# A nanobody against subunit F of an archaeal A-type ATP synthase

Target, A-type ATP synthase subunit F: MAGMEIVAIGDRDTVIGFKLAGVSSAFEVDDPESAKRILKDVFQMQNVGVVIITEKLADQIRAFIERLTESADLPILIEVPDKTGPKGGPDPIQALIKKAVGIEIKI

Starting binder, a nanobody (VHH): QVQLQESGGGLVQAGGSLRLSCAASGNTFGILAMGWYRQAPGKEREFVAGILISGKTKYADSVKGRFTISRDNAKNTVYLQMNSLKPEDTAVYYCAVEQLSFDPDDDFTLYWGQGTQVTVSS

In silico complex, binder last:
Amino acid sequence: MAGMEIVAIGDRDTVIGFKLAGVSSAFEVDDPESAKRILKDVFQMQNVGVVIITEKLADQIRAFIERLTESADLPILIEVPDKTGPKGGPDPIQALIKKAVGIEIKI
Amino acid sequence: QVQLQESGGGLVQAGGSLRLSCAASGNTFGILAMGWYRQAPGKEREFVAGILISGKTKYADSVKGRFTISRDNAKNTVYLQMNSLKPEDTAVYYCAVEQLSFDPDDDFTLYWGQGTQVTVSS
């Protein structure tokens, strides 16, 4: 578990929230093709344990995500709501990260 | 580009065994799955067996229990052990590799070998 990274992919507000929560590899993405490119790189990296992606982006690339997660055990892909940003500030994002990390650790 | 080299086909009597091999070379980064398809004369190419990068295996119903797929990760080589062969297994067997595409217009690229003939006599 030591040294495993978390990558986040989402809209501007979501990325800001994840960065404030300490996720240094957060990518602001507004289109499905960019999300696919990042996911291709991330799924080949040996040091990434969790990928967090907003539901809006995930829905636009559902078949691609399903093939990646079927094929590989890691990283674990977690989908989060797009509206976790401005209304909740950093604390709701931090709770989502803790939940995601907790799910991985319980494995 | 991925290059695929198949071997191990041939003529065998019903009930016999053969082991097919397929070695992948070139740019093998991002391979998600390796496996085998087959095409008998006058029929469409059909899935036989596959192995995912995770190690999970999948088989067509017609070969379950008789064929075993395995992989040597160090050699980027996939094997198909074919036991209890039947005349209906006669076909050209094609190695297939699914790789993440680096072309932004494509999600995945599927590479095919040249095929190796398997003939099962009665």

The site is a largely helical face of the target, rich in charged side chains. At the start, the binder's CDR3 loop lies against target Lys36, Lys40, Phe64 and Arg67. CDR1 reaches target Gln44 and Ser71, and CDR2 sits near target Glu70, Ser71 and Ala72.

Residues belong to the binder unless marked as the target's, and numbering runs sequentially along each chain, not by an antibody scheme. Every structure and effect on binding here is a computer prediction, not a measurement. Each candidate is made from the working design, the best so far, and compared with it.

## CDR2 and CDR3 along the helical face

If S54L and L100I go in together, does predicted binding go down?

Result: No, it holds about steady, and the working design is unchanged. Ser54 hydrogen-bonds to target Ser71, whereas Leu54 meets target Asp73 and Leu74 in a shifted pose. Ile100 keeps Leu100's packing on target Lys40 and Gln44 but trades target Phe64 for Phe43. The gains and losses seem to cancel.

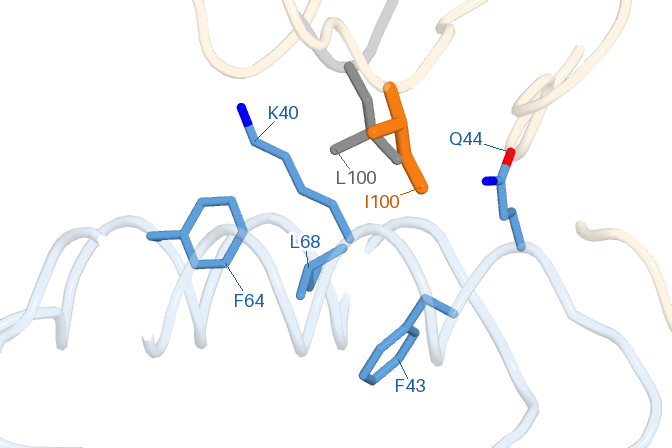
L100I, with the old side chain in gray, the new in orange, and target Lys40, Phe43, Gln44, Phe64 and Leu68 in blue. Only one of the repeated predictions is pictured each time, with dashes for its possible hydrogen bonds; the text counts only contacts that most of the models share.

Is the candidate with P104L and D106F predicted to improve on the working design?

Result: No, it is a large step backward, and the model cannot place it reliably. Pro104 only grazes target Glu33, and the backbone of Asp106 hydrogen-bonds to target Lys40. Losing a rigid proline may loosen CDR3, and phenylalanine removes a negative charge near the target's lysines.

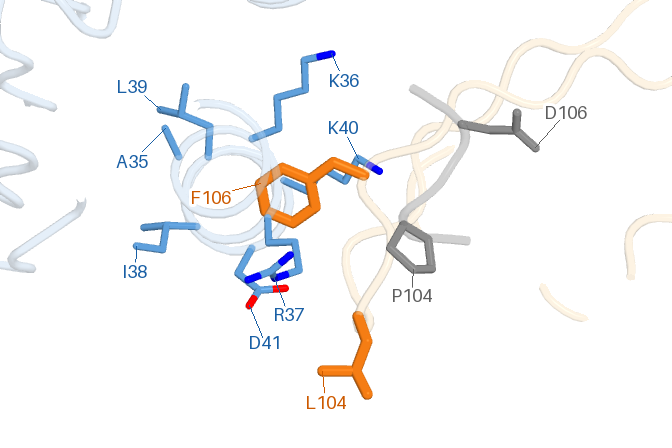
D106F and P104L laid onto the earlier pose, beside target Lys36, Arg37 and Lys40.

What impact do I53K and F102Y have on predicted binding strength?

Result: It increases, and this becomes the working design. Phe102 has no lasting contact, but Tyr102 rests on target Lys40 and hydrogen-bonds to target Asp41, as its added hydroxyl allows. Lys53 exchanges isoleucine's packing on target Ser71 and Ala72 for a hydrogen bond to the backbone of target Phe43. Either replacement, or both, could account for the gain.

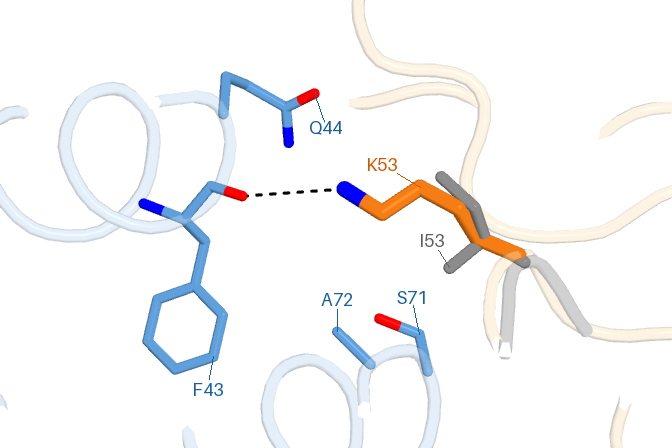
I53K with target Phe43, Gln44, Ser71 and Ala72.

## Around target Lys40, Phe64 and Arg67

Does introducing A33E and L100H lower predicted binding?

Result: Yes, it drops sharply, leaving no dependable pose. Ala33 in CDR1 only brushes target Arg67, while Leu100 lies against target Lys40 and Gln44. Glutamate might pair with the arginine in principle, but it may not fit here, and polar histidine may be a poor substitute for leucine.

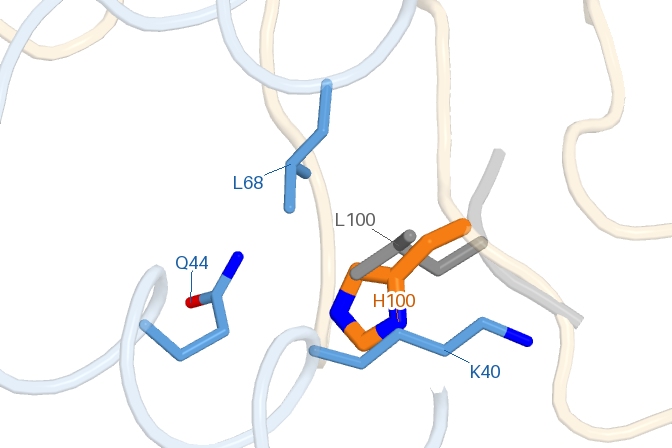
L100H with target Lys40, Gln44 and Leu68.

Would D107W with F108W be a predicted improvement?

Result: No, it falls far behind, and its position on the target is uncertain. Asp107 forms a salt bridge with target Lys36, and Phe108 sits against target Phe64 and Arg67. Two adjacent tryptophans remove that charge pair and probably crowd the surface.

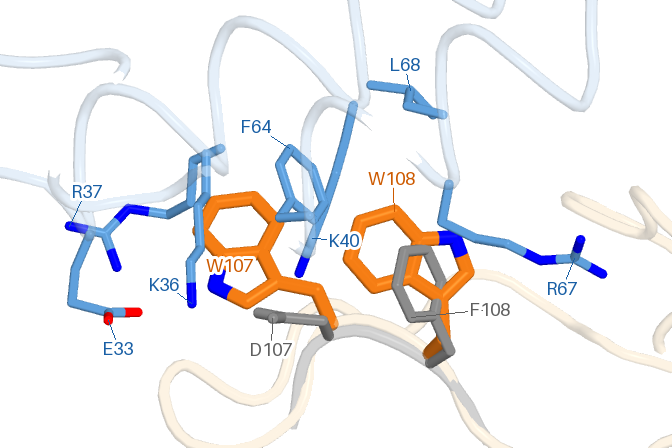
D107W and F108W laid onto the earlier pose, near target Lys36, Lys40, Phe64 and Arg67.

How do L100D and F108L affect predicted binding strength?

Result: It decreases greatly, and no convincing complex emerges. Both original side chains provide nonpolar packing, Leu100 on target Lys40 and Gln44, and Phe108 on target Phe64 and Arg67. Aspartate is costly to shield from water, and leucine lacks the flat ring that suits aromatic and arginine neighbours.

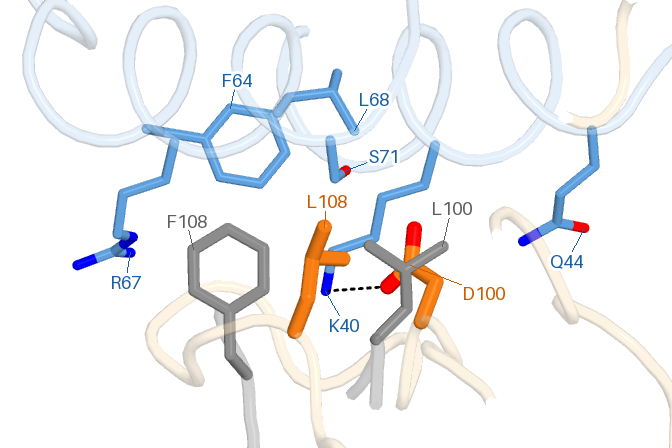
L100D and F108L with target Lys40, Gln44, Phe64 and Arg67.

With L100Q and D103E, does predicted binding fall?

Result: Yes, steeply, with no trustworthy pose. Asp103 hardly meets target Lys40, and glutamate keeps its charge, so suspicion falls on the loss of Leu100's packing. Histidine, aspartate and glutamine at 100 all appear in poor candidates, whereas isoleucine is tolerated. That suggests a need for a nonpolar side chain, though each comes with another replacement.

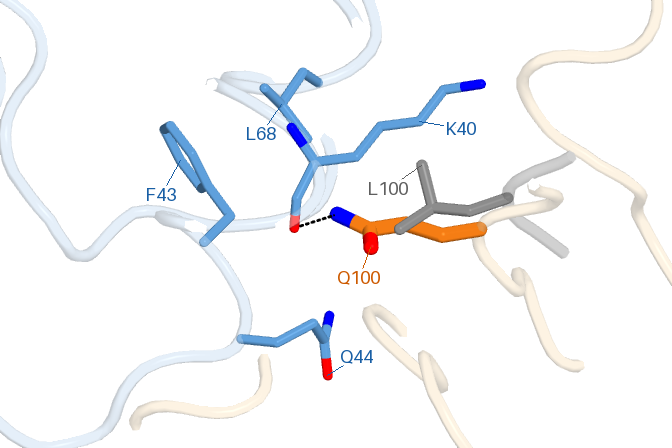
L100Q with target Lys40, Phe43, Gln44 and Leu68.

## The helix carrying target Arg67 and Ser71

Is the L32N and L52D candidate expected to beat the working design?

Result: No, it is much worse and cannot be docked with confidence. Leu32 in CDR1 and Leu52 in CDR2 both lean on target Ser71, and Leu52 also touches target Glu70. The polar replacements probably give up that packing, and Asp52 may be repelled by the glutamate.

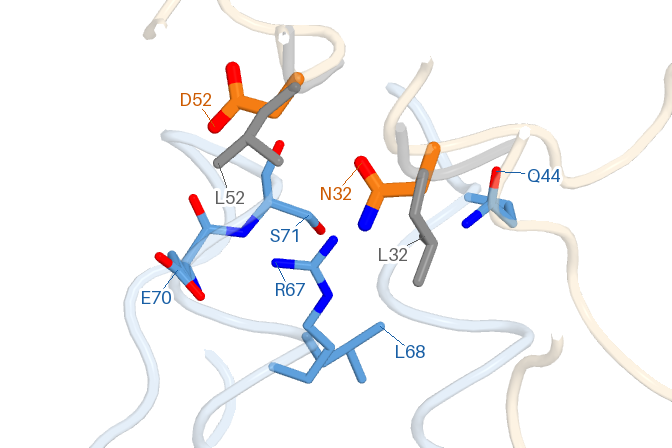
L32N and L52D laid onto the earlier pose, near target Arg67, Glu70 and Ser71.

What does F108Y alone do to predicted binding strength?

Result: It decreases. Tyrosine lies against target Phe64 and Arg67 just as phenylalanine does, so the contacts do not explain the loss. Burying a hydroxyl here may carry a cost.

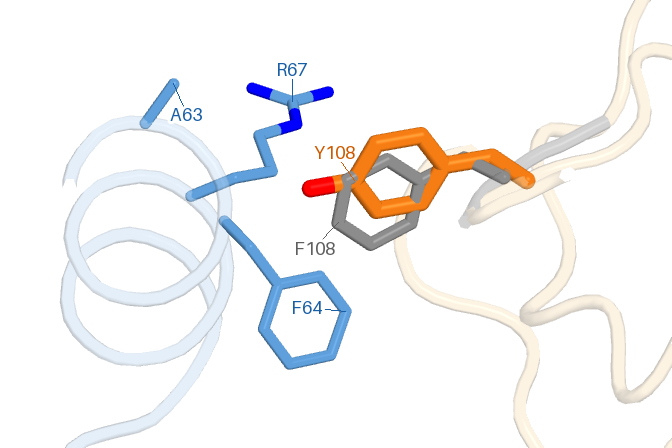
F108Y with target Ala63, Phe64 and Arg67.

If A33T is introduced, does predicted binding go down?

Result: No, it goes up, and the working design takes on Thr33. The residue itself only exchanges a faint contact with target Arg67 for one with target Ser71. Around it, Glu98 gains a hydrogen bond to target Ser71, while Leu52 and Ser54 move their contacts toward target Asp73, giving up some earlier ones. The benefit seems indirect, a resettling of the neighbouring loops.

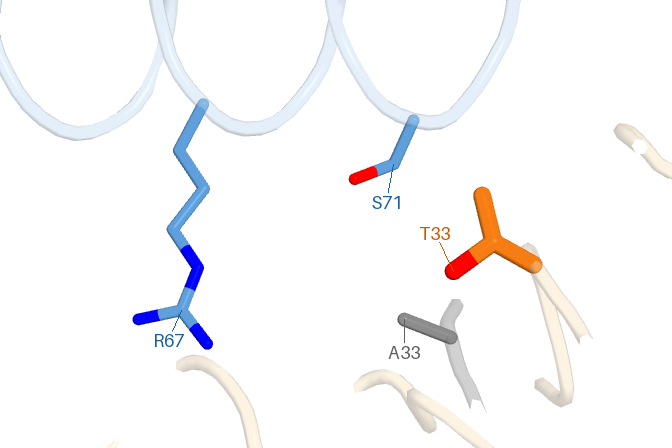
A33T with target Arg67 and Ser71.

## CDR3 and its neighbouring loops

Are S101R and Y102N together predicted to be an improvement?

Result: No, they are a long step backward. Arg101 keeps serine's backbone hydrogen bond to target Lys40, but brings positive charge near that lysine. Asn102 scarcely reaches target Lys40 and Asp41, losing the tyrosine's packing and hydrogen bond. Extra packing by Leu100 apparently cannot compensate.

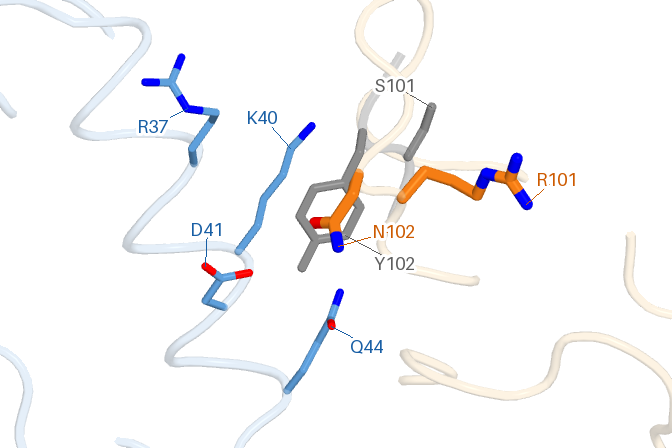
Y102N and S101R with target Arg37, Lys40, Asp41 and Gln44.

What is the impact of L52I with F108Y on predicted binding strength?

Result: It decreases greatly. Ile52 keeps leucine's contacts with target Ser71 and Asp73. Tyr108 keeps the ring's packing and even adds hydrogen bonding to the backbone of target Phe64 and Leu68. The contacts offer no explanation, but the earlier loss with F108Y alone makes tyrosine the likelier cause.

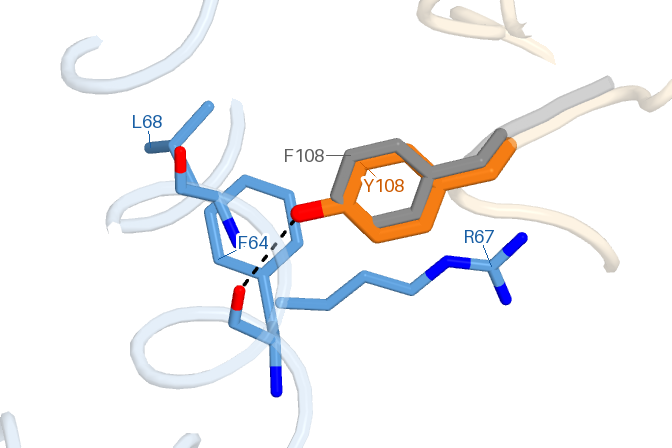
F108Y with target Phe64, Arg67 and Leu68.

If L52I is paired with L110D, does predicted binding drop?

Result: No, it rises, and both replacements join the working design. Leu110 in CDR3 has no persistent contact, whereas Asp110 forms a salt bridge with target Arg67, which Glu98 also engages. Ile52 adds target Ala72 to its packing, and Thr33 now hydrogen-bonds to target Ser71. The charge pair is a plausible contributor, though this candidate cannot separate the two replacements.

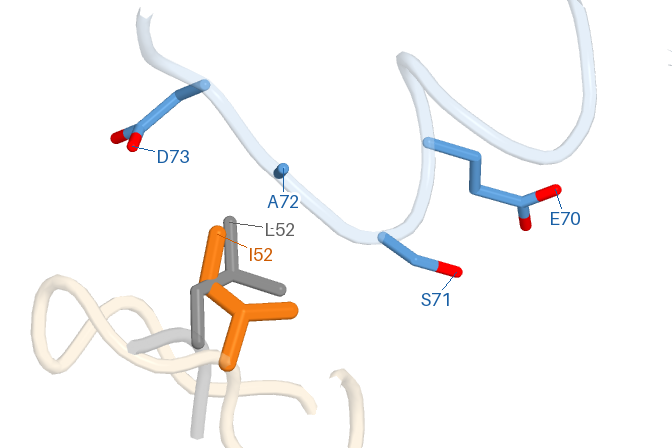
L52I with target Glu70, Ser71, Ala72 and Asp73.

Is the candidate carrying L32F and K53R predicted to do better?

Result: No, it does far worse. Phe32 extends leucine's contact with target Ser71 to target Phe43, Leu68 and Ala72. Lys53, by now hydrogen-bonded to target Gln44, gives way to an arginine that bonds to the backbone of target Phe43. Asp107 loses its packing on target Lys40, so the larger side chains may be nudging CDR3 out of place.

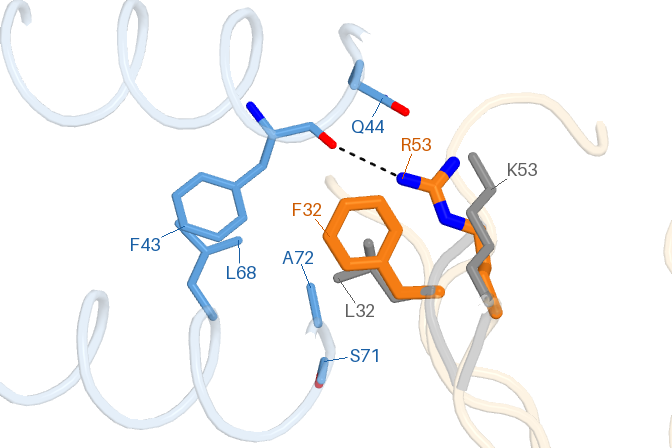
L32F and K53R with target Phe43, Gln44, Leu68, Ser71 and Ala72.

How does predicted binding strength respond to L32I and Y102L?

Result: It decreases sharply. Ile32 still touches target Ser71, but Leu102 holds none of the tyrosine's contacts with target Lys40 and Asp41. Asp107 also loses its salt bridge to that lysine, and Ile52 parts from target Asp73. Losing Tyr102 is the more visible problem, although Ile32 may share the blame.

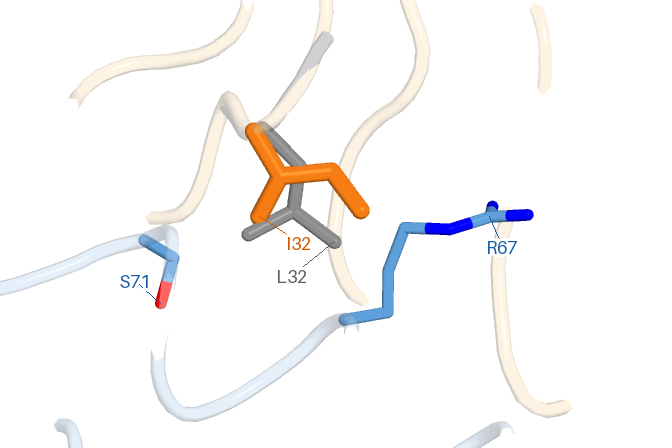
L32I with target Arg67 and Ser71, the old binder laid onto the new pose.

## Charged contacts and the rim of the site

Does D110Q on its own weaken predicted binding?

Result: Yes, it drops. Neutral glutamine loses the salt bridge to target Arg67 and finds no stable contact in its place. This single replacement supports the idea that the charge of Asp110 helps.

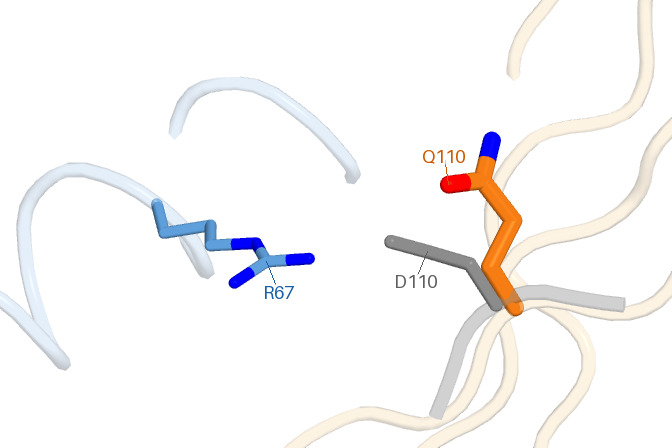
D110Q with target Arg67.

Would Y102W with D106W be expected to improve on the working design?

Result: No, it is a major step backward. Trp102 rests on target Gln44, abandoning the tyrosine's contacts with target Lys40 and Asp41. Trp106 makes a backbone hydrogen bond to target Lys40, which Asp106 now only skims, but Asp107 loses its salt bridge there. Added bulk seems a poor trade for these polar contacts.

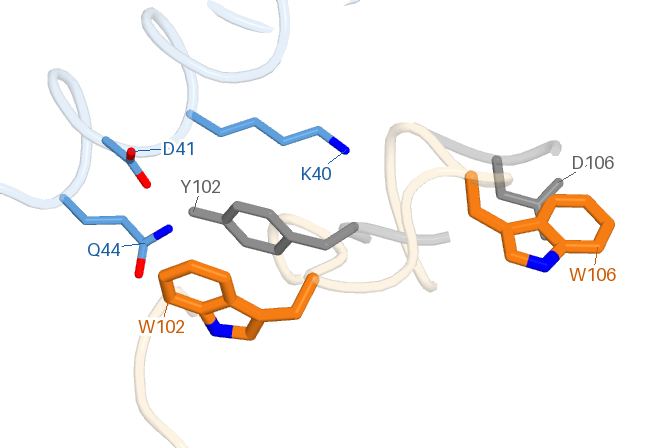
Y102W and D106W with target Lys40, Asp41 and Gln44.

What effect does G30I have on predicted binding strength?

Result: It decreases greatly. Gly30 in CDR1 only grazes target Gln44. Isoleucine packs against that glutamine, but neighbouring Phe29 loses its own contact with it. The loop may need glycine's small size or backbone freedom.

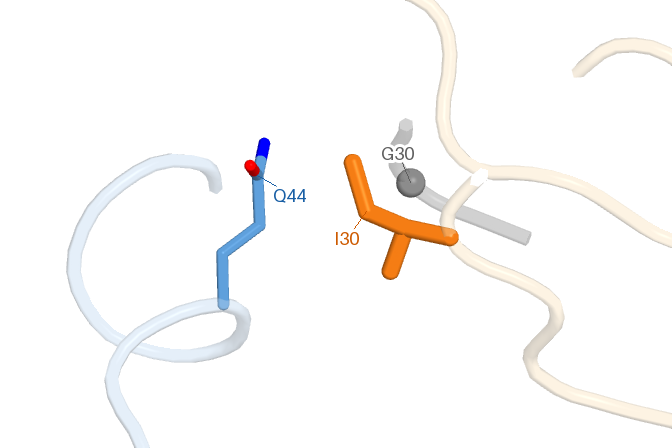
G30I with target Gln44.

If E98D is introduced, does predicted binding go down?

Result: Yes, it drops a long way. Asp98 in CDR3 keeps both the salt bridge to target Arg67 and the hydrogen bond to target Ser71, while Asp107 loses packing on target Lys40. That hardly explains so large a loss. Perhaps the shorter side chain reaches its partners only by straining the loop.

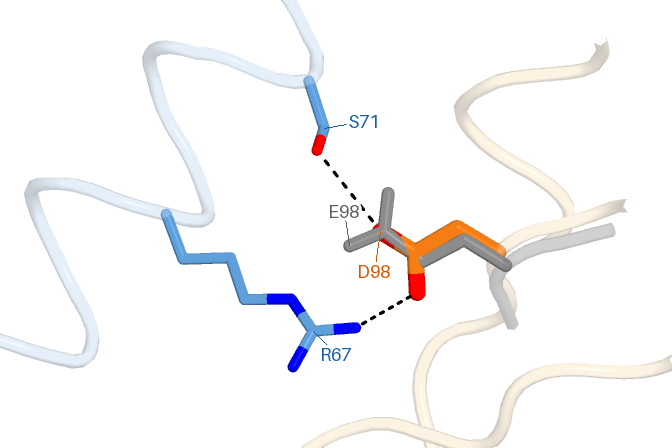
E98D with target Arg67 and Ser71.

## The interface as a whole

The best design overall carries A33T, L52I, I53K, F102Y and L110D. It is predicted to bind far better than the starting nanobody, with a confidently modelled interface.

Final sequence: QVQLQESGGGLVQAGGSLRLSCAASGNTFGILTMGWYRQAPGKEREFVAGIIKSGKTKYADSVKGRFTISRDNAKNTVYLQMNSLKPEDTAVYYCAVEQLSYDPDDDFTDYWGQGTQVTVSS

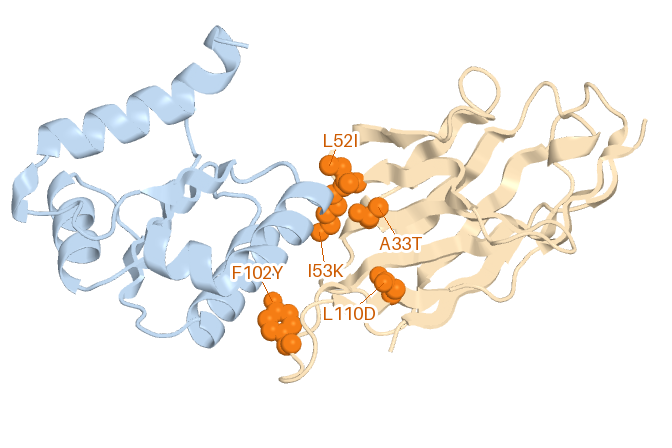
The whole final complex, with the target in pale blue, the binder in pale orange and the side chains that differ from the start as orange spheres.

The predictions favor acidic CDR3 side chains facing the target's positive charges: Glu98, at its full length, and Asp110 for target Arg67, and Asp107 for target Lys36 and Lys40. Between these they favor nonpolar packing, with leucine or isoleucine at 100 against target Lys40 and Gln44, and phenylalanine at 108 against target Phe64, Arg67 and Leu68. Tyrosine appears to suit 102, where it covers target Lys40 and bonds to target Asp41.

Around target Ser71 and Asp73, the favored side chains are modest in size: Leu32 and Ile52 for packing, and Thr33 and Ser54 for hydrogen bonds. Phe29 and Lys53 meet target Gln44, with Gly30 best left small.

The clearest things to avoid, each tested alone, are tyrosine at 108, isoleucine at 30, aspartate at 98 and neutral glutamine at 110. Paired replacements also argue, less firmly, against polar residues at 32, 52 and 100, and against bulky aromatics at 106 and 107. On this target the predictions favor a close fit and well-placed charges over extra contact from larger side chains.